The target was a YcfA family protein.

Target sequence: MVTRDFSGFEIAKVLANSGNFDWVRTTGDHAILKWSAPPDHDTDDRTVSVPLHDRVPTGTLRSIGDDAGMNDFDEFCQWLDHNR

Starting binder sequence: RVLPEDELREIVGDLLAIAVYVGNDDDANTLNEILVNGALGDVITPDEAVRYARTAARRLDELARRRPSKKQPMYRRRMRRVRRRLRAAA

Folding the sequences together gives this model.
């Protein structure tokens, strides 16, 4: 069973440090992270808003994974858990 | 001059991003608690947050200067903005 219990801080830290996202701004209680596609890639830039609360609801966690380009939710959670 | 709370939150948020970048977990955890737990006004005072932010900015600036990374110019620009804002609050 894959854990789905993460804080927003843990999610934002993993995205910034392991996911190659730039933490471009903190606004309110949200981290705004941006992944810039390399110039020779044919993919779009990605922006993810992560609420920095102690416990991120599972529905929000799914949305973060989707916005980050992690199409498999269980793999996203395993990746977060491995890299936190 | 007393910093508006929203400007202080921006400073703390910028420092949090820098603390994550340099890998200083102690400062990152403290800055996140200041930002998120409603700490400004409820748990810690704005003056306490400013005093911590000044100390953390000095520590984090030192660490950010030494970290070789393509992201370093972005974080150094962010740190310069933070230091200007904290100086203006004196």

All structures and binding outcomes here were predicted by computer, and none was measured.

The first variant combined Arg9Tyr and Val36Ile, and was expected to hurt binding relative to the starting design, which served as the reference. Binder Arg9, in helix 1, had no stable partner, while Val36, in helix 2, rested against target Leu52. The variant could not be placed reliably on the target, so neither replacement could be singled out.

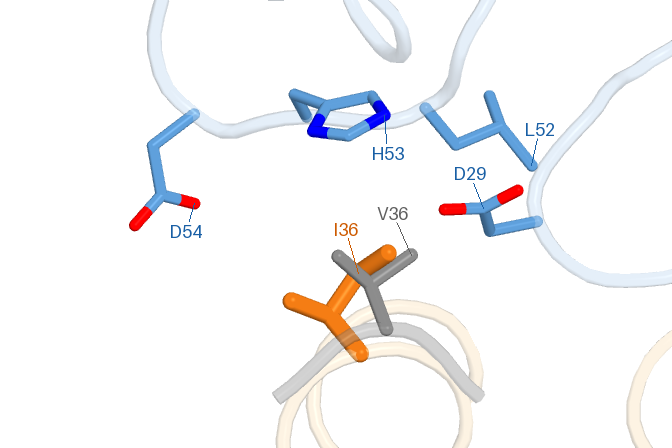
Val36Ile near target Asp29, Leu52, His53 and Asp54, with the old side chain in gray, the new one in orange and target residues in blue. Here and below, any dashes link polar atoms that lie close in one sampled model; the text counts only contacts that most of the models share.

Ala17Ile, Val36Tyr and Tyr75Ser together were also expected to hurt. In the reference, binder Ala17 sat against target Trp23, which Tyr75 grazed from helix 4. Larger side chains at 17 and 36 may have crowded target Trp23 and Leu52, but there was no dependable model of the complex to confirm this.

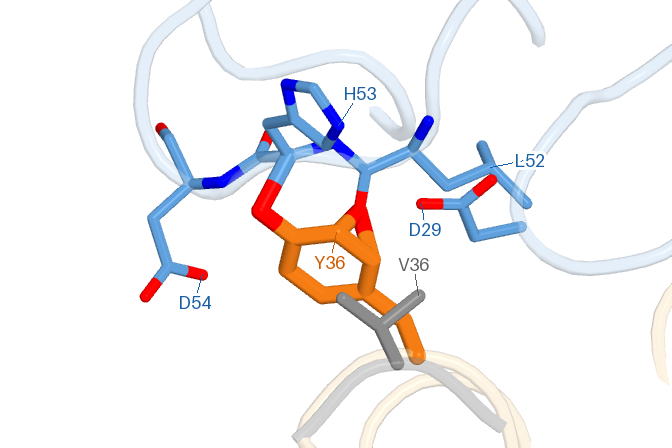
Val36Tyr beside target Asp29, Leu52, His53 and Asp54.

Glu33Gly was expected to neither help nor hurt, and the reference stayed as it was. Neither residue at this helix 2 position made lasting contact with the target, which probably explained why the charged side chain was dispensable.

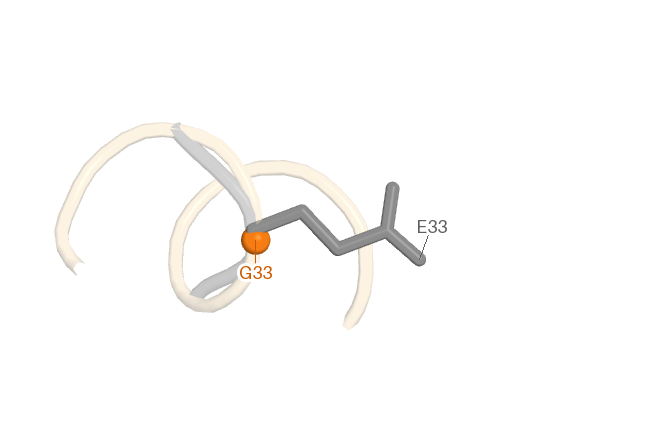
Glu33Gly, with no target residue near enough to draw.

The combination of Lys70Glu, Tyr75Leu and Met79Leu was expected to help, and became the reference. None of the new residues, in a loop at 70 and in helix 4 at 75 and 79, steadily touched the target. Elsewhere, binder Tyr21 gained packing against target Ala16 and hydrogen bonds to the backbone of target Phe21 and Trp23, while binder Met74 lost its contact with target Asp22. Removing the Tyr75 ring may have let Tyr21 settle into place, though this variant did not separate the three replacements.

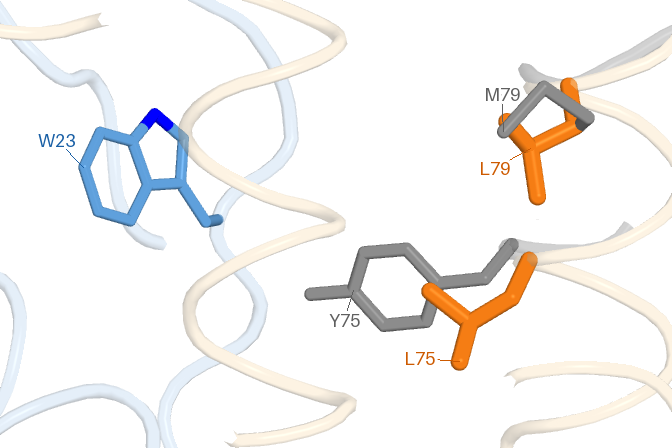
Tyr75Leu and Met79Leu with target Trp23.

A variant carrying Arg9Asn, Ala17Ser and Tyr21Phe, all in helix 1, was expected to hurt badly. No convincing bound arrangement emerged. Phenylalanine lacked the hydroxyl through which binder Tyr21 had bonded to the target backbone, and serine put a polar group where Ala17 had met target Trp23. Either seemed a likelier cause than the loss of Arg9, which had only brushed target Asp29.

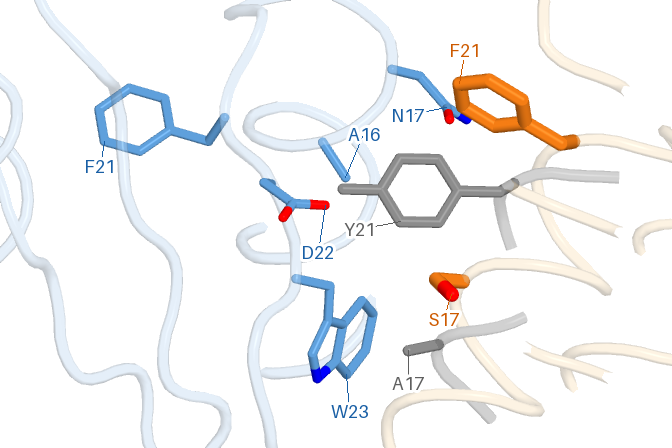
Tyr21Phe and Ala17Ser near target Ala16, Asn17, Phe21, Asp22 and Trp23.

Pairing Leu16Ala with Arg78Pro was expected to hurt. Binder Leu16 had lain against target Phe9 and Trp23, whereas alanine scarcely reached Phe9. Proline gave up the hydrogen bonds from Arg78 to the backbone of target Trp23 and Val24, and may have distorted helix 4. Binder Val20, Tyr21 and Ala28 also lost interactions, and new contacts from binder Arg9 and Glu10 to target residues Thr27 through Asp29 apparently did not compensate.

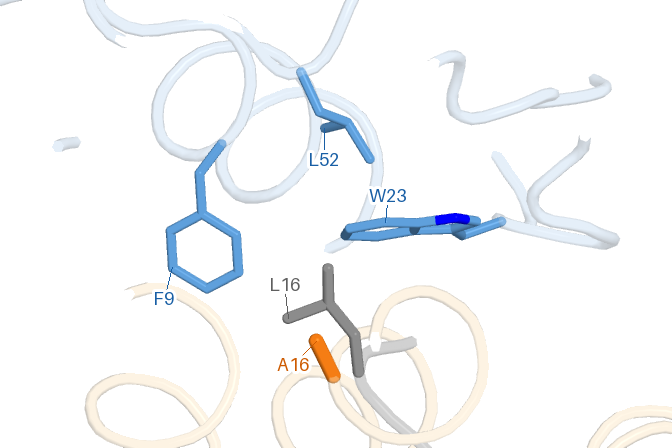
Leu16Ala with target Phe9, Trp23 and Leu52.

On its own, Tyr21Asp was expected to hurt severely. The binder's tyrosine had covered target Ala16 and Trp23 while bonding to the backbone nearby, and with aspartate the binder's placement became uncertain. A short, charged side chain probably could supply neither the ring's packing nor the hydroxyl's reach.

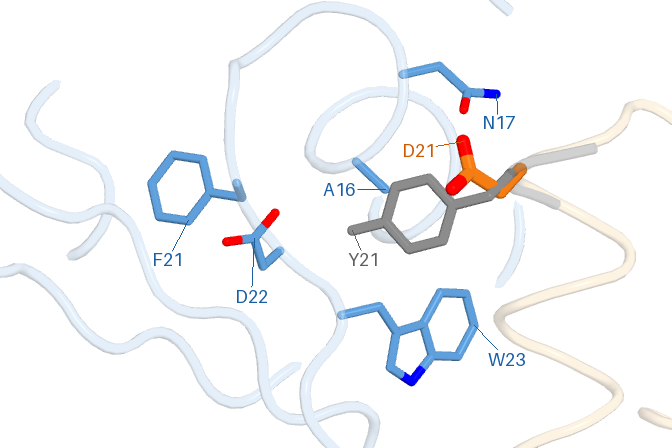
Tyr21Asp near target Ala16, Asn17, Phe21, Asp22 and Trp23.

Val20Met with Leu35Phe was likewise expected to hurt greatly. Binder Val20 had nestled among target Phe9, Lys13 and Trp23, its backbone bonded to target Asn17, while binder Leu35 only skimmed target Thr26, Gly28 and Leu52. The longer methionine may have fitted poorly, but without a trustworthy complex the bulky phenylalanine could not be excluded as the cause.

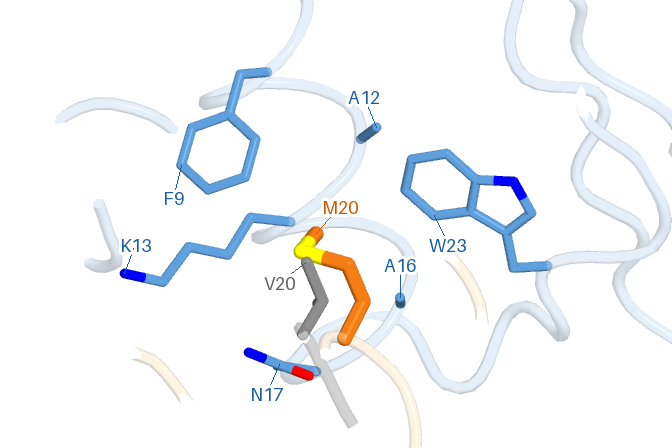
Val20Met among target Phe9, Ala12, Lys13, Ala16, Asn17 and Trp23.

The single replacement Asn32Met was expected to hurt by a wide margin. Binder Asn32, in helix 2, had leaned on target Phe9. Although methionine often suits aromatic neighbours, this variant found no reliable position on the target, suggesting that the site needed a shorter or more polar side chain.

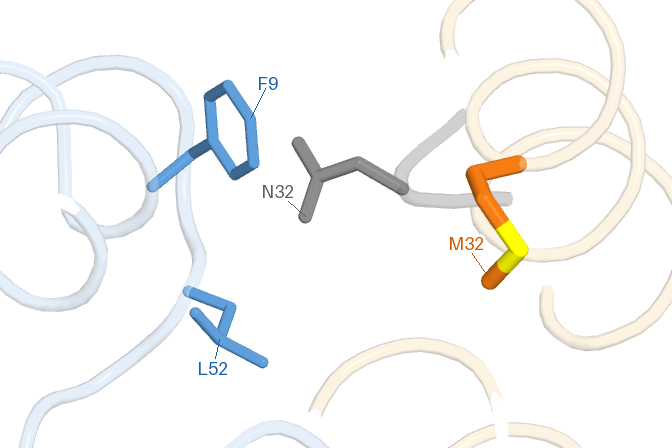
Asn32Met laid onto the reference's pose, beside target Phe9 and Leu52.

Arg78Phe was expected to help and was carried forward. The arginine's bonds to the backbone of target Trp23 and Val24 disappeared, and the phenylalanine touched those residues only lightly, while binder Lys71 gained a hydrogen bond to target Asn20. The contacts did not fully explain the gain, but the arginine's bonds were evidently dispensable.

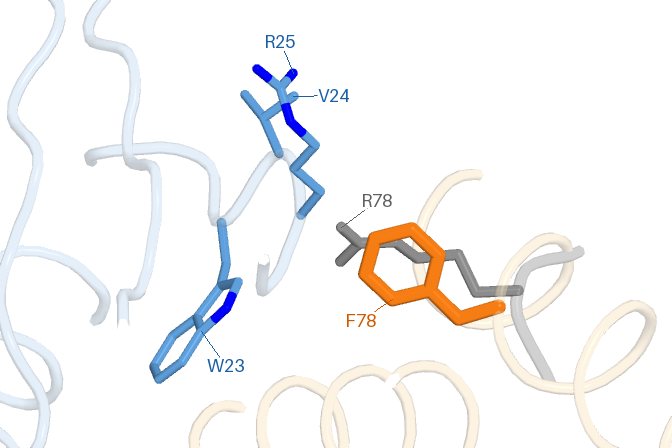
Arg78Phe alongside target Trp23, Val24 and Arg25.

Against this new reference, Leu75Tyr was expected to hurt heavily. Binder Leu75 had no stable target contact, yet restoring tyrosine left the complex poorly defined. This supported a role for Tyr75Leu in the earlier gain. Because the starting design had accommodated Tyr75, the penalty probably depended on its surroundings, perhaps through crowding with binder Tyr21 and the new Phe78.

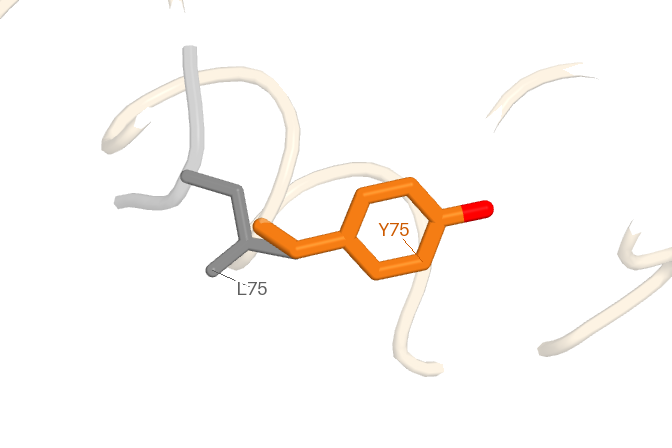
Leu75Tyr, with no target residue within drawing range.

Arg9Met was expected to make little difference and was not kept. Neither side chain held on to the target from this helix 1 position, and a new contact between binder Leu35 and target Thr26 brought no clear benefit.

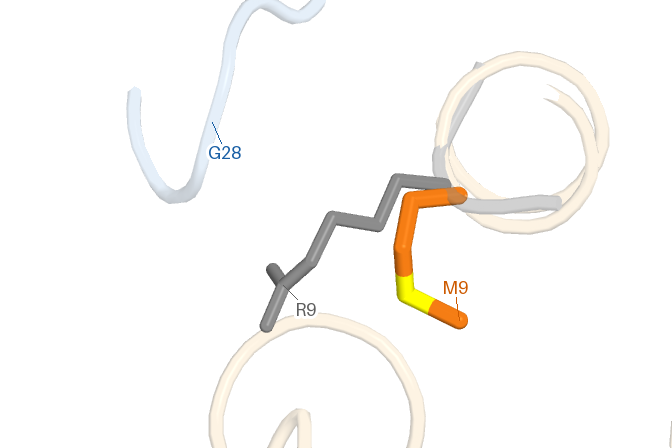
Arg9Met near target Gly28.

Leu16Val, further along helix 1, was expected to hurt. Valine still met target Phe9 and Trp23, so no lost partner accounted for the result. Being shorter and branched close to the backbone, it may have filled the space less well or weakened the helix. A need for leucine's reach would also fit the earlier variant containing Leu16Ala.

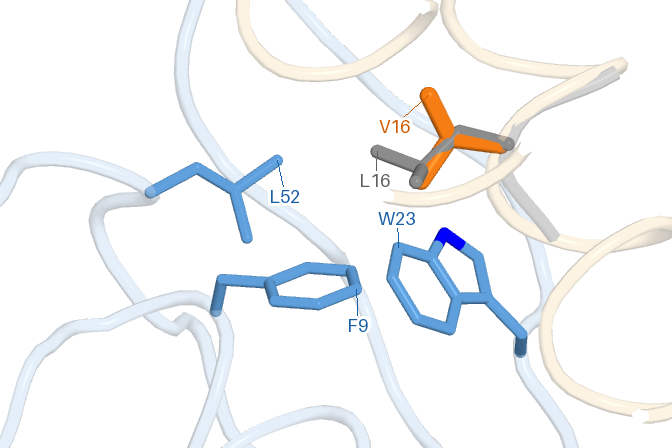
Leu16Val with target Phe9, Trp23 and Leu52.

The Gln72Leu replacement was expected to help, and this variant became the reference. Position 72, in helix 4, had no lasting target contact before or after, but binder Arg9 now rested on target Gly28 and binder Phe78 on target Val24. The effect was presumably indirect, perhaps because leucine steadied the helix.

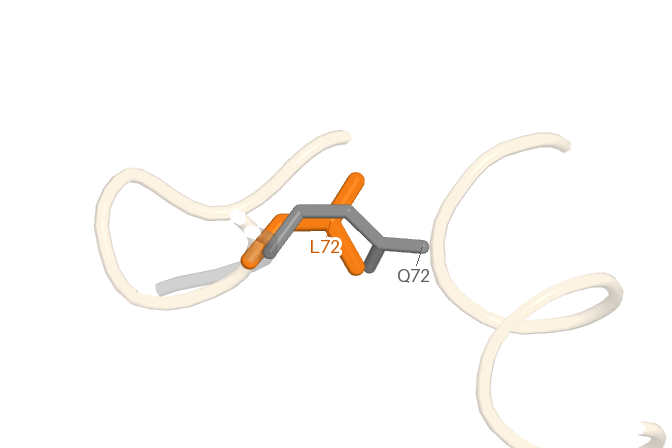
Gln72Leu, with no target residue close enough to show.

Tyr21Trp was expected to hurt sharply. Tryptophan merely grazed target Asn17, losing the tyrosine's packing on target Ala16 and Trp23 and its bonds to the target backbone. Hydrogen bonds from binder Val20 to target Asn17 and from binder Lys71 to target Asn20 went as well. Taken with the phenylalanine and aspartate variants, this suggested that the site needed both tyrosine's shape and its hydroxyl.

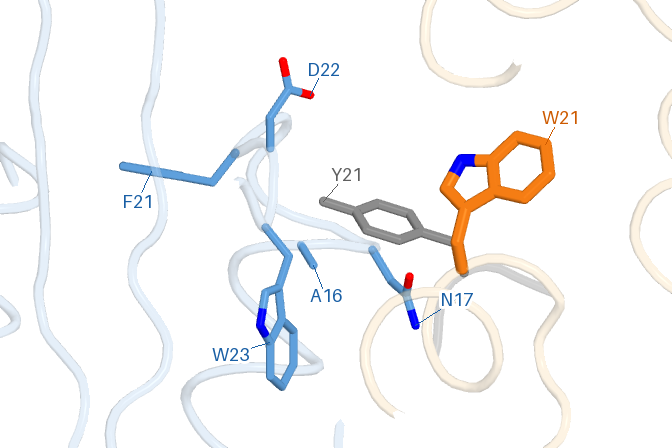
Tyr21Trp near target Ala16, Asn17, Phe21, Asp22 and Trp23.

Together, Val20Ile and Glu70Asp were expected to help, and both were kept. In the reference at this stage, binder Val20 lay against target Lys13 and Trp23. Isoleucine also reached target Phe9 and preserved the backbone bond to target Asn17, while loop position 70 still had no stable partner. Binder Met74 gained packing on target Trp23, and binder Phe78 lost its hold on target Val24. Slightly more bulk with valine's branching, which methionine lacked, plausibly improved the fit, though a contribution from Asp70 could not be ruled out.

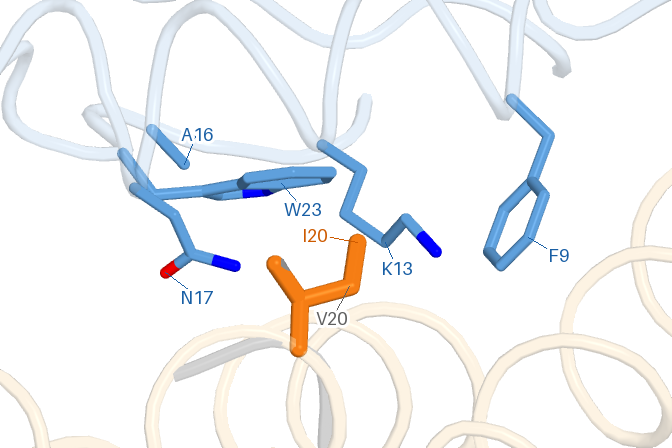
Val20Ile among target Phe9, Lys13, Ala16, Asn17 and Trp23.

That variant was the best overall and was predicted to bind far better than the start. It carried Val20Ile, Lys70Asp, Gln72Leu, Tyr75Leu, Arg78Phe and Met79Leu.

Final binder sequence: RVLPEDELREIVGDLLAIAIYVGNDDDANTLNEILVNGALGDVITPDEAVRYARTAARRLDELARRRPSDKLPMLRRFLRRVRRRLRAAA

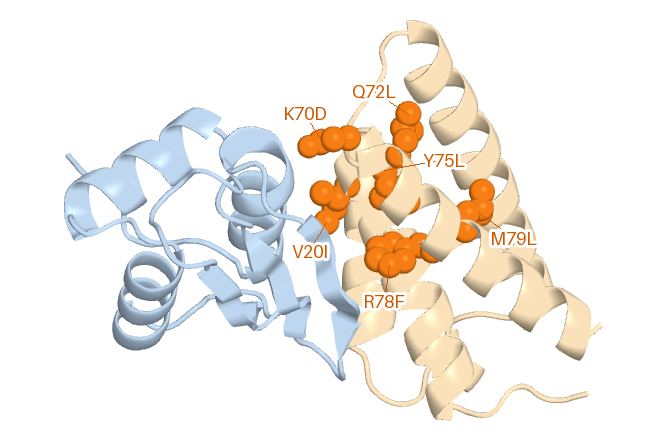
The whole final complex, with the target in pale blue, the binder in pale orange and side chains that differ from the start as orange spheres.

The predictions favored a binder that covered target Phe9 and Trp23 with closely fitted nonpolar side chains from helix 1: leucine at 16, a small alanine at 17 and isoleucine at 20. Beside them they favored tyrosine at 21, its ring on target Ala16 and Trp23 and its hydroxyl bonded to the target backbone. In helix 2, the preferred design kept a compact, polar Asn32 against target Phe9 and bonded to the backbone of target Leu52, with Val36 resting on that leucine. Salt bridges joined binder Asp25 to target Lys13 and binder Lys71 to target Asp22. Helix 4 did best with Met74 and Phe78 against target Trp23, and with leucines at 72 and 75 despite their lack of direct contact. The predictions argued against replacing binder Tyr21, shortening Leu16, putting methionine at 32 or restoring tyrosine at 75. Larger residues at 17, 35 and 36, methionine at 20 and proline at 78 were also disfavored, though these were tested only alongside other replacements.